# Antibody mutations at the surface of a Lentilactobacillus DUF1659 protein

The target is a DUF1659 domain-containing protein from Lentilactobacillus: MSNRAWMKSNVTYTFVGEGHEKGVKHSFAHIAQNVSADQIVDFAGVLKELTGDRVIDATIATTDHVGVE

The starting binder is an antibody Fv with heavy and light variable domains: VH: QVQLQQSAAELARPGASVKMSCKASGYSFSFYLVHWIKQRPGQGLEWIGYIYPNIGHTEYNQKFRDKTTLTADKSSSTAYMQLSSLTSEDSAVYYCARFNHKDRELDYWGQGTLVTVSA VL: QAVVTQESALTTSPGETVTLTCRSSTGAISTGYFVNWVQEKPDHLFTGLIGGNSNRAPGVPARFSGSLIGDKAALTITGAQTEDEAIYFCALLSSGHLVFGGGTKLTVL

Co-folded model of the target and the binder:
């Protein structure tokens, strides 16, 4: 229990738009711990307006540190 | 109504760090970007970066990436900027500004925080 | 990195129409950016005027309009007033990054 602790989270979004109709991925590091799906979708709306692209997919990767001692 | 109230002027020595605040009121703080902008005397504006408080995401102008740290406290509706390793080139007025992504506009600005770096 | 160029100074008179322009060193603004216009009045008082190329911020007088003309962005003040004497910055938004122009000092005599 105390030997596993959150270390970091990254979210990767797939953007579609002019010049990248097949999609391009961008990852955002330093995302807060325990980010919810609703928060990820909300930020996708922000990214849509910042870029002018459609955001068609999001994935989250979470890394935990595990103490072996 | 909508207000961004910035912290008081800072006087610092070269090599020090300063941390300034931008307290928001009159709107839902977590759901708007907060941009930070630098204005040196007699010069124009330079974009430093932004934070999206809802998820803690930050974006930086490459020029300022090693100089600045942007944070936010959702519970106090306050954004922070820390400047490190101060030099005379960091002497400026620093503004926070709200960005409404739905209309793609910097609509409300704070009053600025003056930082003076002198030996 | 883009260089954003604005007229350094313009003079107009009350009641006249004046147009401020903004252009990017990297090409036509119409295809790569969203434009913001910001007003600076004395004592570092900044107010957003225009976002998304042409959308007026709340409370901004209708005499201010933003547009894209050719390869440039334009801020037009139709019927300038003495209180419009200020410095006007354009800012180009690309993927959340902003680049500011050098500002245009507008004098209203």
């Amino acid at each position: 229990m105390s030997n596993r602790a959150w270390m970091k989270s990254n979210v990767t979004y797939t953007f579609v738009g002019e010049g990248h109709e097949k999609g391009v991925k961008h990852s955002f590091a330093h995302i807060a711990q325990n980010v919810s799906a609703d928060q990820i979708v909300d930020f996708a709306g922000v990214l849509k307006e910042l870029t002018g692209d459609r955001v068609i997919d999001a994935t989250i990767a979470t890394t935990d540190h595990v103490g072996v001692e | 109504q909508v207000q961004l109230q910035q912290s008081a002027a800072e006087l610092a020595r070269p090599g020090a760090s300063v941390k300034m605040s931008c307290k928001a009121s009159g709107y839902s703080f977590s759901f708007y970007l907060v941009h930070w902008i630098k204005q040196r005397p007699g010069q124009g504006l330079e974009w430093i970066g932004y934070i999206y408080p809802n998820i803690g995401h930050t974006e930086y102008n490459q020029k300022f990436r090693d100089k600045t740290t942007l944070t936010a406290d959702k519970s106090s509706s306050t954004a922070y900027m820390q400047l490190s390793s101060l030099t005379s080139e960091d002497s400026a007025v620093y503004y926070c500004a709200r960005f409404n992504h739905k209309d793609r506009e910097l609509d409300y600005w704070g009053q600025g925080t003056l930082v003076t770096v002198s030996a | 990195q883009a260089v954003v160029t604005q007229e350094s100074a313009l003079t107009t008179s009350p009641g006249e129409t004046v147009t401020l322009t903004c252009r990017s060193s990297t090409g036509a603004i119409s295809t790569g950016y969203f434009v913001n216009w910001v007003q600076e009045k004395p004592d570092h008082l900044f107010t957003g005027l225009i976002g998304g190329n042409s959308n007026r911020a709340p409370g901004v007088p209708a005499r201010f309009s933003g547009s894209l003309i050719g390869d440039k962005a334009a801020l037009t003040i139709t019927g300038a007033q003495t209180e419009d004497e200020a410095i006007y910055f354009c800012a180009l938004l690309s993927s959340g990054h902003l680049v500011f122009g050098g500002g245009t000092k507008l004098t209203v005599l």

The site centres on a helical stretch of the target, from Gln39 to Thr51, and takes in neighbouring strands and loops. It mixes hydrophobic side chains (Phe28, Ile31, Phe43, Val46, Leu50) with polar ones (Gln39, Asp42, Glu49). In the starting model, heavy CDR-H2 lies against the Gln39 end of this stretch. Toward the other end, heavy Arg104 forms a salt bridge with target Glu49, and both antibody chains meet target Leu50.

All structures and binding effects described here come from computation, not from experiment. Residues are numbered sequentially along each chain, rather than by an antibody convention. Each trial mutates the parent, meaning the best design up to that point.

## Trial 1: heavy Tyr52Trp

With heavy Tyr52Trp, in CDR-H2, predicted binding is much weaker. The parent's tyrosine does two jobs, hydrogen bonding to target Asp42 while packing against target Phe43 and Val46. The tryptophan variant yields no reliable bound structure, so its contacts cannot be read. Plausibly the indole is too broad for this space and cannot put its donor where the hydroxyl was. Tyr52 stays.

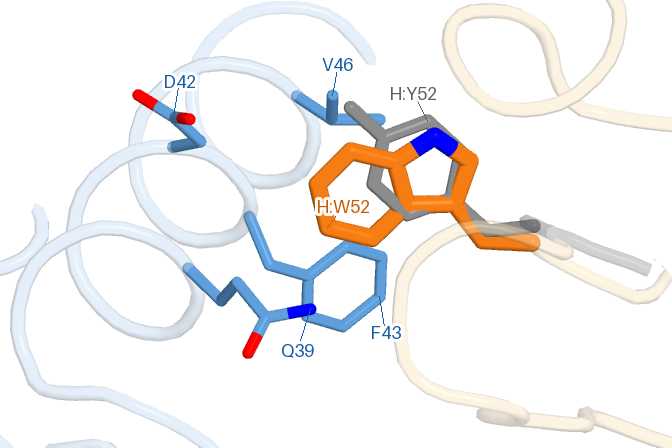
Heavy Tyr52Trp near target Gln39, Asp42, Phe43 and Val46, with the old side chain gray, the new one orange and target residues blue. Here and below, any dashes link polar atoms that lie close in one sampled model; the text follows the consensus of the predictions, so the two can differ.

## Trial 2: heavy Asn54His

Predicted affinity decreases with heavy Asn54His, also in CDR-H2. Asparagine hydrogen bonds to target Gln39 and Asp42, and makes a further, backbone-mediated bond with Gln39. Histidine keeps the backbone bond but otherwise only rests against those two residues, and heavy Ile55 loses its contact with Gln39. The ring seems a poor geometric substitute for the small amide, and the parent stands.

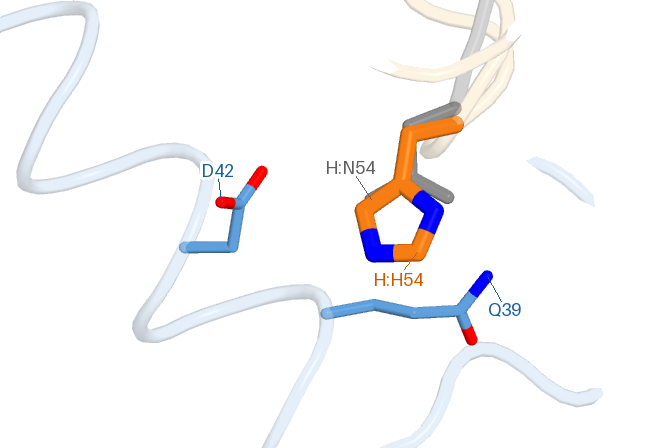
Heavy Asn54His beside target Gln39 and Asp42.

## Trial 3: heavy Asn54Leu

Heavy Asn54Leu sharply lowers predicted affinity. No trustworthy model of the complex emerges to compare with asparagine's hydrogen bonds. Leucine is similar in size, but its side chain offers nothing polar to target Gln39 or Asp42. Taken with histidine, this suggests that the position needs well-placed hydrogen bonding groups. Asn54 is retained.

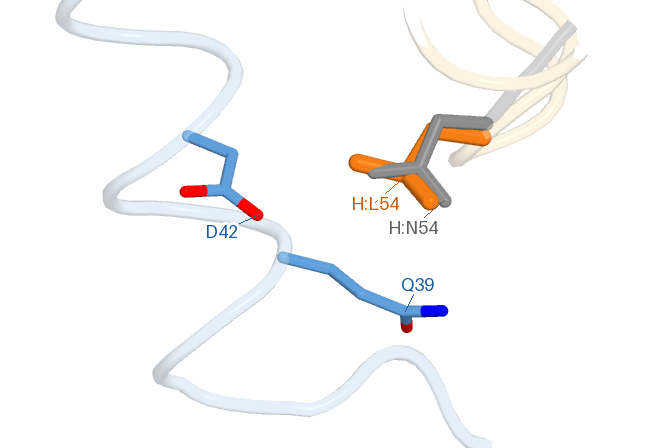
Heavy Asn54Leu with target Gln39 and Asp42.

## Trial 4: heavy His57Tyr

Heavy His57Tyr makes predicted binding stronger. This CDR-H2 histidine packs against target Phe28 and Phe43, where a strand meets the helix. Tyrosine keeps both contacts and also reaches target Ile31. A larger aromatic ring probably covers this hydrophobic patch better than a polar imidazole does. The variant becomes the parent.

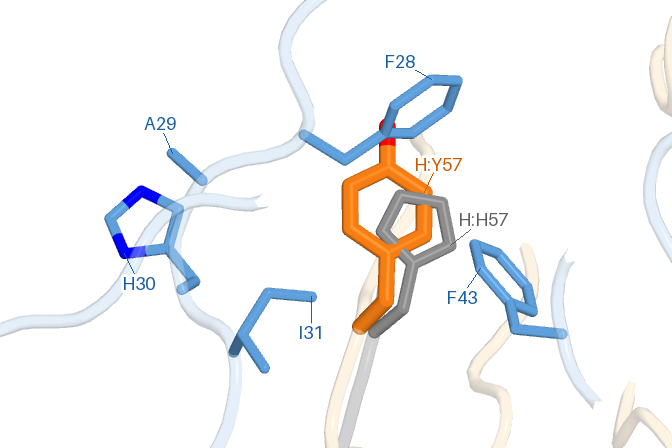
Heavy His57Tyr among target Phe28, Ala29, His30, Ile31 and Phe43.

## Trial 5: heavy Tyr57Phe

Predicted affinity increases again with heavy Tyr57Phe. Phenylalanine holds tyrosine's contacts with target Phe28, Ile31 and Phe43, and adds target Val11. The hydroxyl had no evident hydrogen bond partner on the target, so removing it may let the ring settle in without the cost of burying a polar group.

The surroundings adjust too. Heavy Ile55 gains target Ile40, heavy Glu59 hydrogen bonds to target His26, and light Leu93 meets target Leu50. In exchange, heavy Asn54 drops one hydrogen bond to target Gln39, and heavy Ile55 gives up target Ile31 and a backbone bond with target Ala32. The gain may therefore reflect more than the ring's own contacts. Phe57 is carried forward.

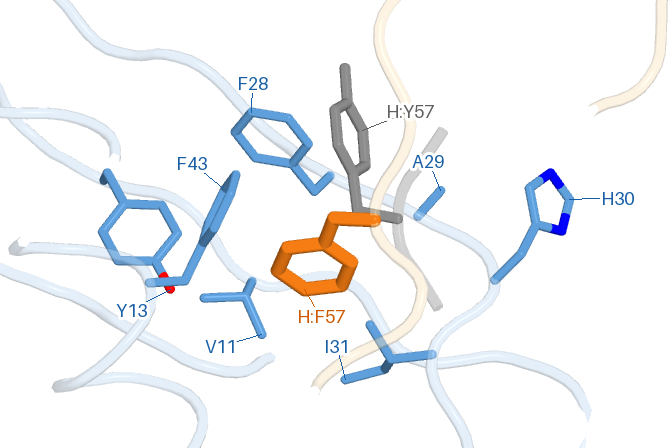
Heavy Tyr57Phe with target Val11, Tyr13, Phe28, Ile31 and Phe43 among the surrounding residues.

## Trial 6: light Gly96Met

Light Gly96Met, in CDR-L3, leaves predicted binding about the same. In the current parent, this glycine makes a backbone-to-backbone hydrogen bond with target Leu50. Methionine replaces that bond with packing against target His26, Leu47 and Leu50. The new surface may simply compensate for the lost bond, and the mutation is not adopted.

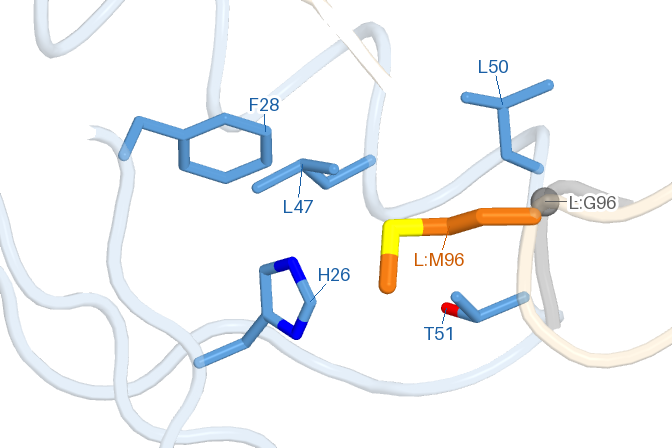
Light Gly96Met near target His26, Phe28, Leu47, Leu50 and Thr51.

## Trial 7: light Gly32Lys

Predicted affinity hardly moves with light Gly32Lys. Neither glycine nor lysine makes a persistent target contact from this CDR-L1 position, so the added charge apparently has nothing to engage. The parent keeps its glycine.

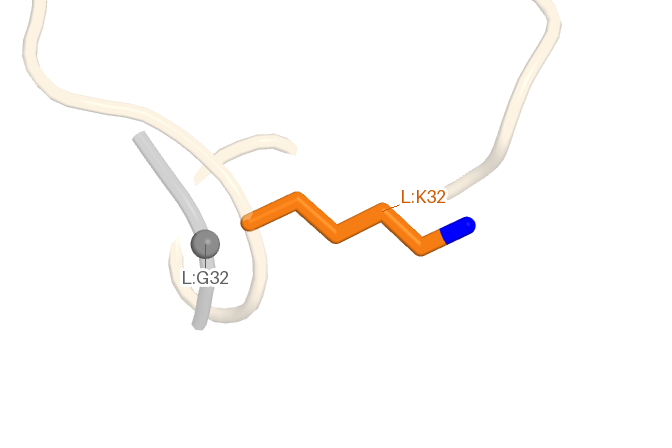
Light Gly32Lys, with no target residue near enough to appear.

## Trial 8: heavy Tyr52Arg

Heavy Tyr52Arg brings a large decrease in predicted affinity. Arginine forms a salt bridge with target Asp42 and still touches target Phe43, but it loses tyrosine's packing on Asp42 and Val46. Nearby, heavy Asn54 loses its bonds to target Gln39 and Asp42, and heavy Ile55 parts from target Ile40. A charge pair appears to be poor compensation for a ring that fits the helix and may steady the rest of the loop. The mutation is discarded.

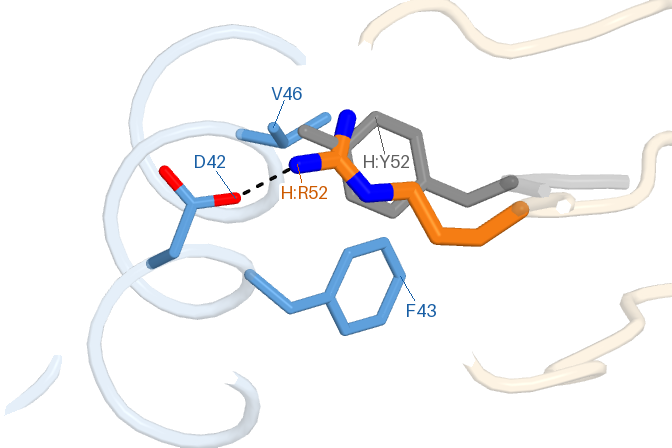
Heavy Tyr52Arg against target Asp42, Phe43 and Val46.

## Trial 9: light Gly96Glu

With light Gly96Glu, predicted binding is essentially unchanged. Glycine's backbone bond to target Leu50 gives way to a hydrogen bond with target His26 and packing against target Leu47 and Leu50. As with methionine, a flexible side chain seems to recover about as much as is lost. Gly96 remains.

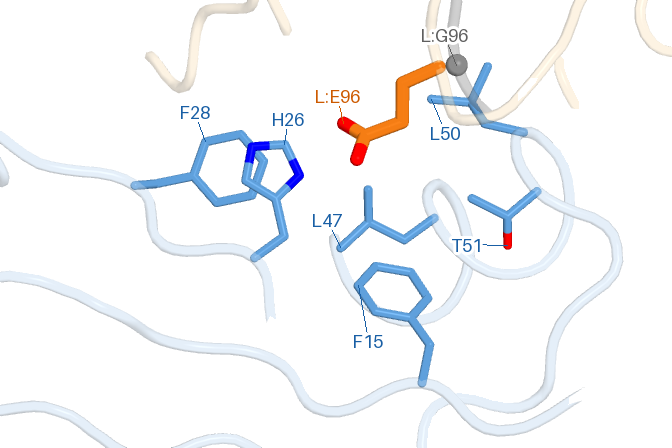
Light Gly96Glu with target Phe15, His26, Phe28, Leu47, Leu50 and Thr51.

## Trial 10: heavy Ile55Phe

Predicted binding is far weaker after heavy Ile55Phe, in CDR-H2. Both side chains pack against the same target residues: Val35, Gln39, Ile40 and Phe43. The losses lie elsewhere, as heavy Phe31 and Tyr52 stop packing on target Asp42, and Tyr52 also loses its hydrogen bond there. The bulkier ring probably props the antibody away from the helix, at its neighbours' expense. Isoleucine is kept.

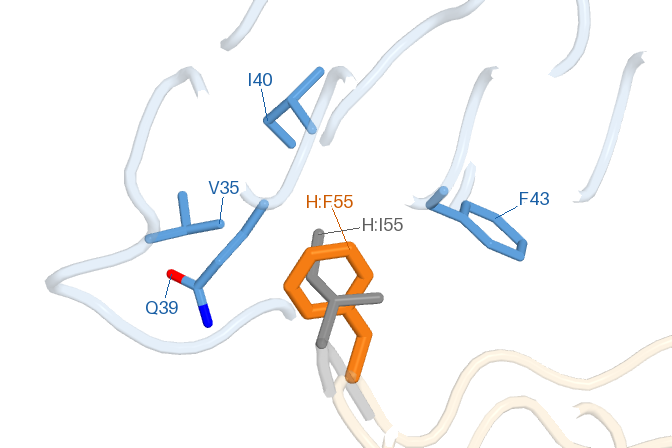
Heavy Ile55Phe among target Val35, Gln39, Ile40 and Phe43.

## Trial 11: heavy Thr58Ser

Heavy Thr58Ser has no appreciable effect on predicted affinity. Threonine and serine both merely graze target Phe28 from this CDR-H2 position, so the extra methyl group likely contributes little to the interface. The parent is unchanged.

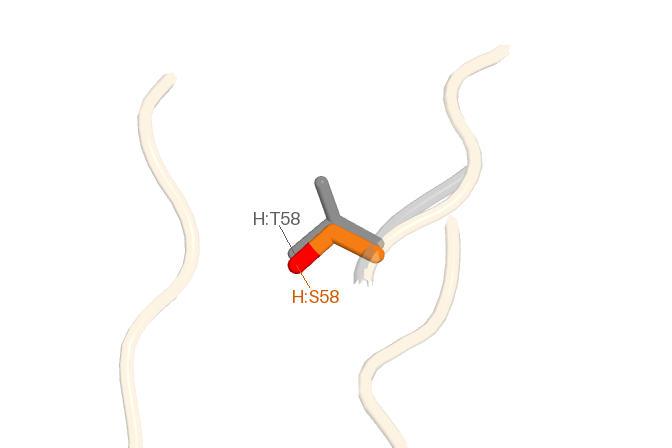
Heavy Thr58Ser, shown without target residues because none is close enough.

## Trial 12: heavy Tyr52Asp

Predicted affinity drops steeply with heavy Tyr52Asp. The variant cannot be placed on the target with confidence, so any explanation rests on chemistry. Aspartate removes the ring that covers target Phe43 and Val46, and puts a negative charge near target Asp42, tyrosine's hydrogen bond partner. Tyrosine stays, its combination of shape and hydroxyl apparently unmatched by tryptophan, arginine or aspartate.

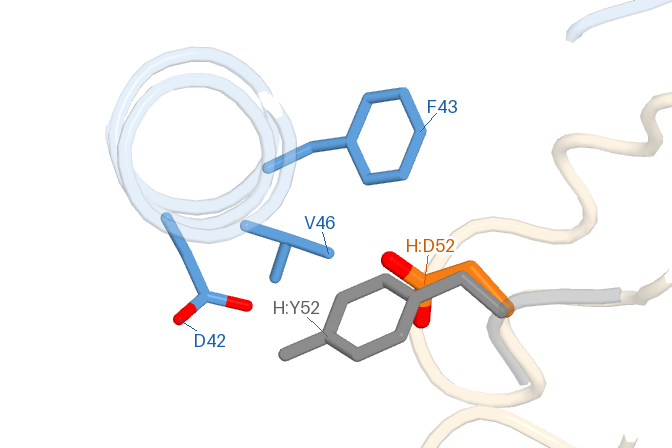
Heavy Tyr52Asp laid onto the parent's pose, beside target Asp42, Phe43 and Val46.

## Trial 13: light Gly96Ile

Light Gly96Ile weakens predicted binding. The backbone bond with target Leu50 goes, and isoleucine packs only against target His26, missing the two leucines that methionine and glutamate reach. Heavy Ile55 also loses contact with target Phe43. Branching close to the backbone may keep this side chain from making up for the lost bond as the longer ones do. The parent is retained.

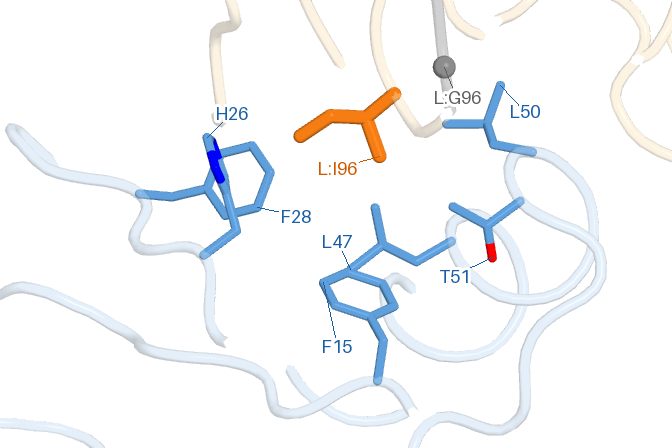
Light Gly96Ile near target Phe15, His26, Phe28, Leu47, Leu50 and Thr51.

## Trial 14: heavy His101Tyr

For heavy His101Tyr, in CDR-H3, predicted affinity stays roughly level. Either ring packs against target Val46 and Glu49. The same exchange at heavy position 57 reaches an additional hydrophobic residue, whereas here tyrosine finds no new partner, which may explain the difference. His101 stays.

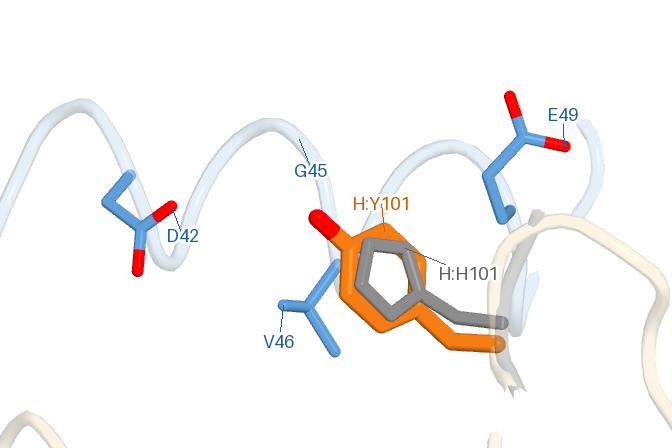
Heavy His101Tyr alongside target Asp42, Gly45, Val46 and Glu49.

## Trial 15: heavy Phe31Ile

Heavy Phe31Ile, in CDR-H1, decreases predicted affinity. Phenylalanine packs against target Asp42, while isoleucine only brushes target Val46, and heavy Asn54 loses its hydrogen bond to Asp42. The ring may help hold the polar contacts around that aspartate in place. The mutation is not taken up.

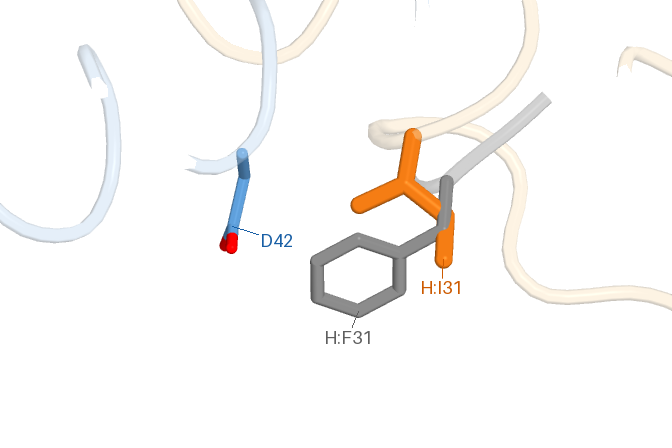
Heavy Phe31Ile next to target Asp42.

## The final design

The best design comes from trial 5 and differs from the start only by heavy His57Phe, reached by way of tyrosine. Its predicted binding is much stronger than the starting antibody's, although the modelled interface is only moderately certain.

The final sequences are: VH: QVQLQQSAAELARPGASVKMSCKASGYSFSFYLVHWIKQRPGQGLEWIGYIYPNIGFTEYNQKFRDKTTLTADKSSSTAYMQLSSLTSEDSAVYYCARFNHKDRELDYWGQGTLVTVSA VL: QAVVTQESALTTSPGETVTLTCRSSTGAISTGYFVNWVQEKPDHLFTGLIGGNSNRAPGVPARFSGSLIGDKAALTITGAQTEDEAIYFCALLSSGHLVFGGGTKLTVL

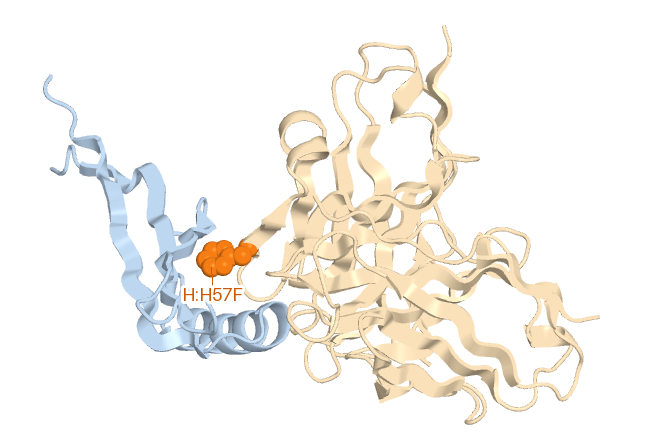
The whole final complex, with the target pale blue, the antibody pale orange and the side chain that differs from the start as orange spheres.

## What this target wants from a binder

The predictions favour an interface led by CDR-H2. Heavy position 57 does best with a nonpolar aromatic ring against target Val11, Phe28, Ile31 and Phe43. Heavy 55 suits a compact aliphatic side chain beside target Val35, Ile40 and Phe43. Around target Asp42, the models prefer tyrosine at heavy 52 for both packing and hydrogen bonding, asparagine at heavy 54 and phenylalanine at heavy 31.

Further along the helix, heavy Leu33, Tyr50 and Phe99 and light Leu93 surround target Leu50, while heavy Arg104 pairs with target Glu49. These contacts are present in the final model, but no trial tests them directly. Heavy 101 accepts histidine or tyrosine, and light 96 accepts glycine or a long, flexible side chain. The mutations tried at light 32 and heavy 58 make little predicted difference.

The predictions argue against extra bulk at heavy 52 or 55, charge in place of the Tyr52 ring, loss of the Asn54 amide or Phe31 ring, and isoleucine at light 96. Above all, they favour covering the target's hydrophobic patch while preserving the hydrogen bonds to target Asp42.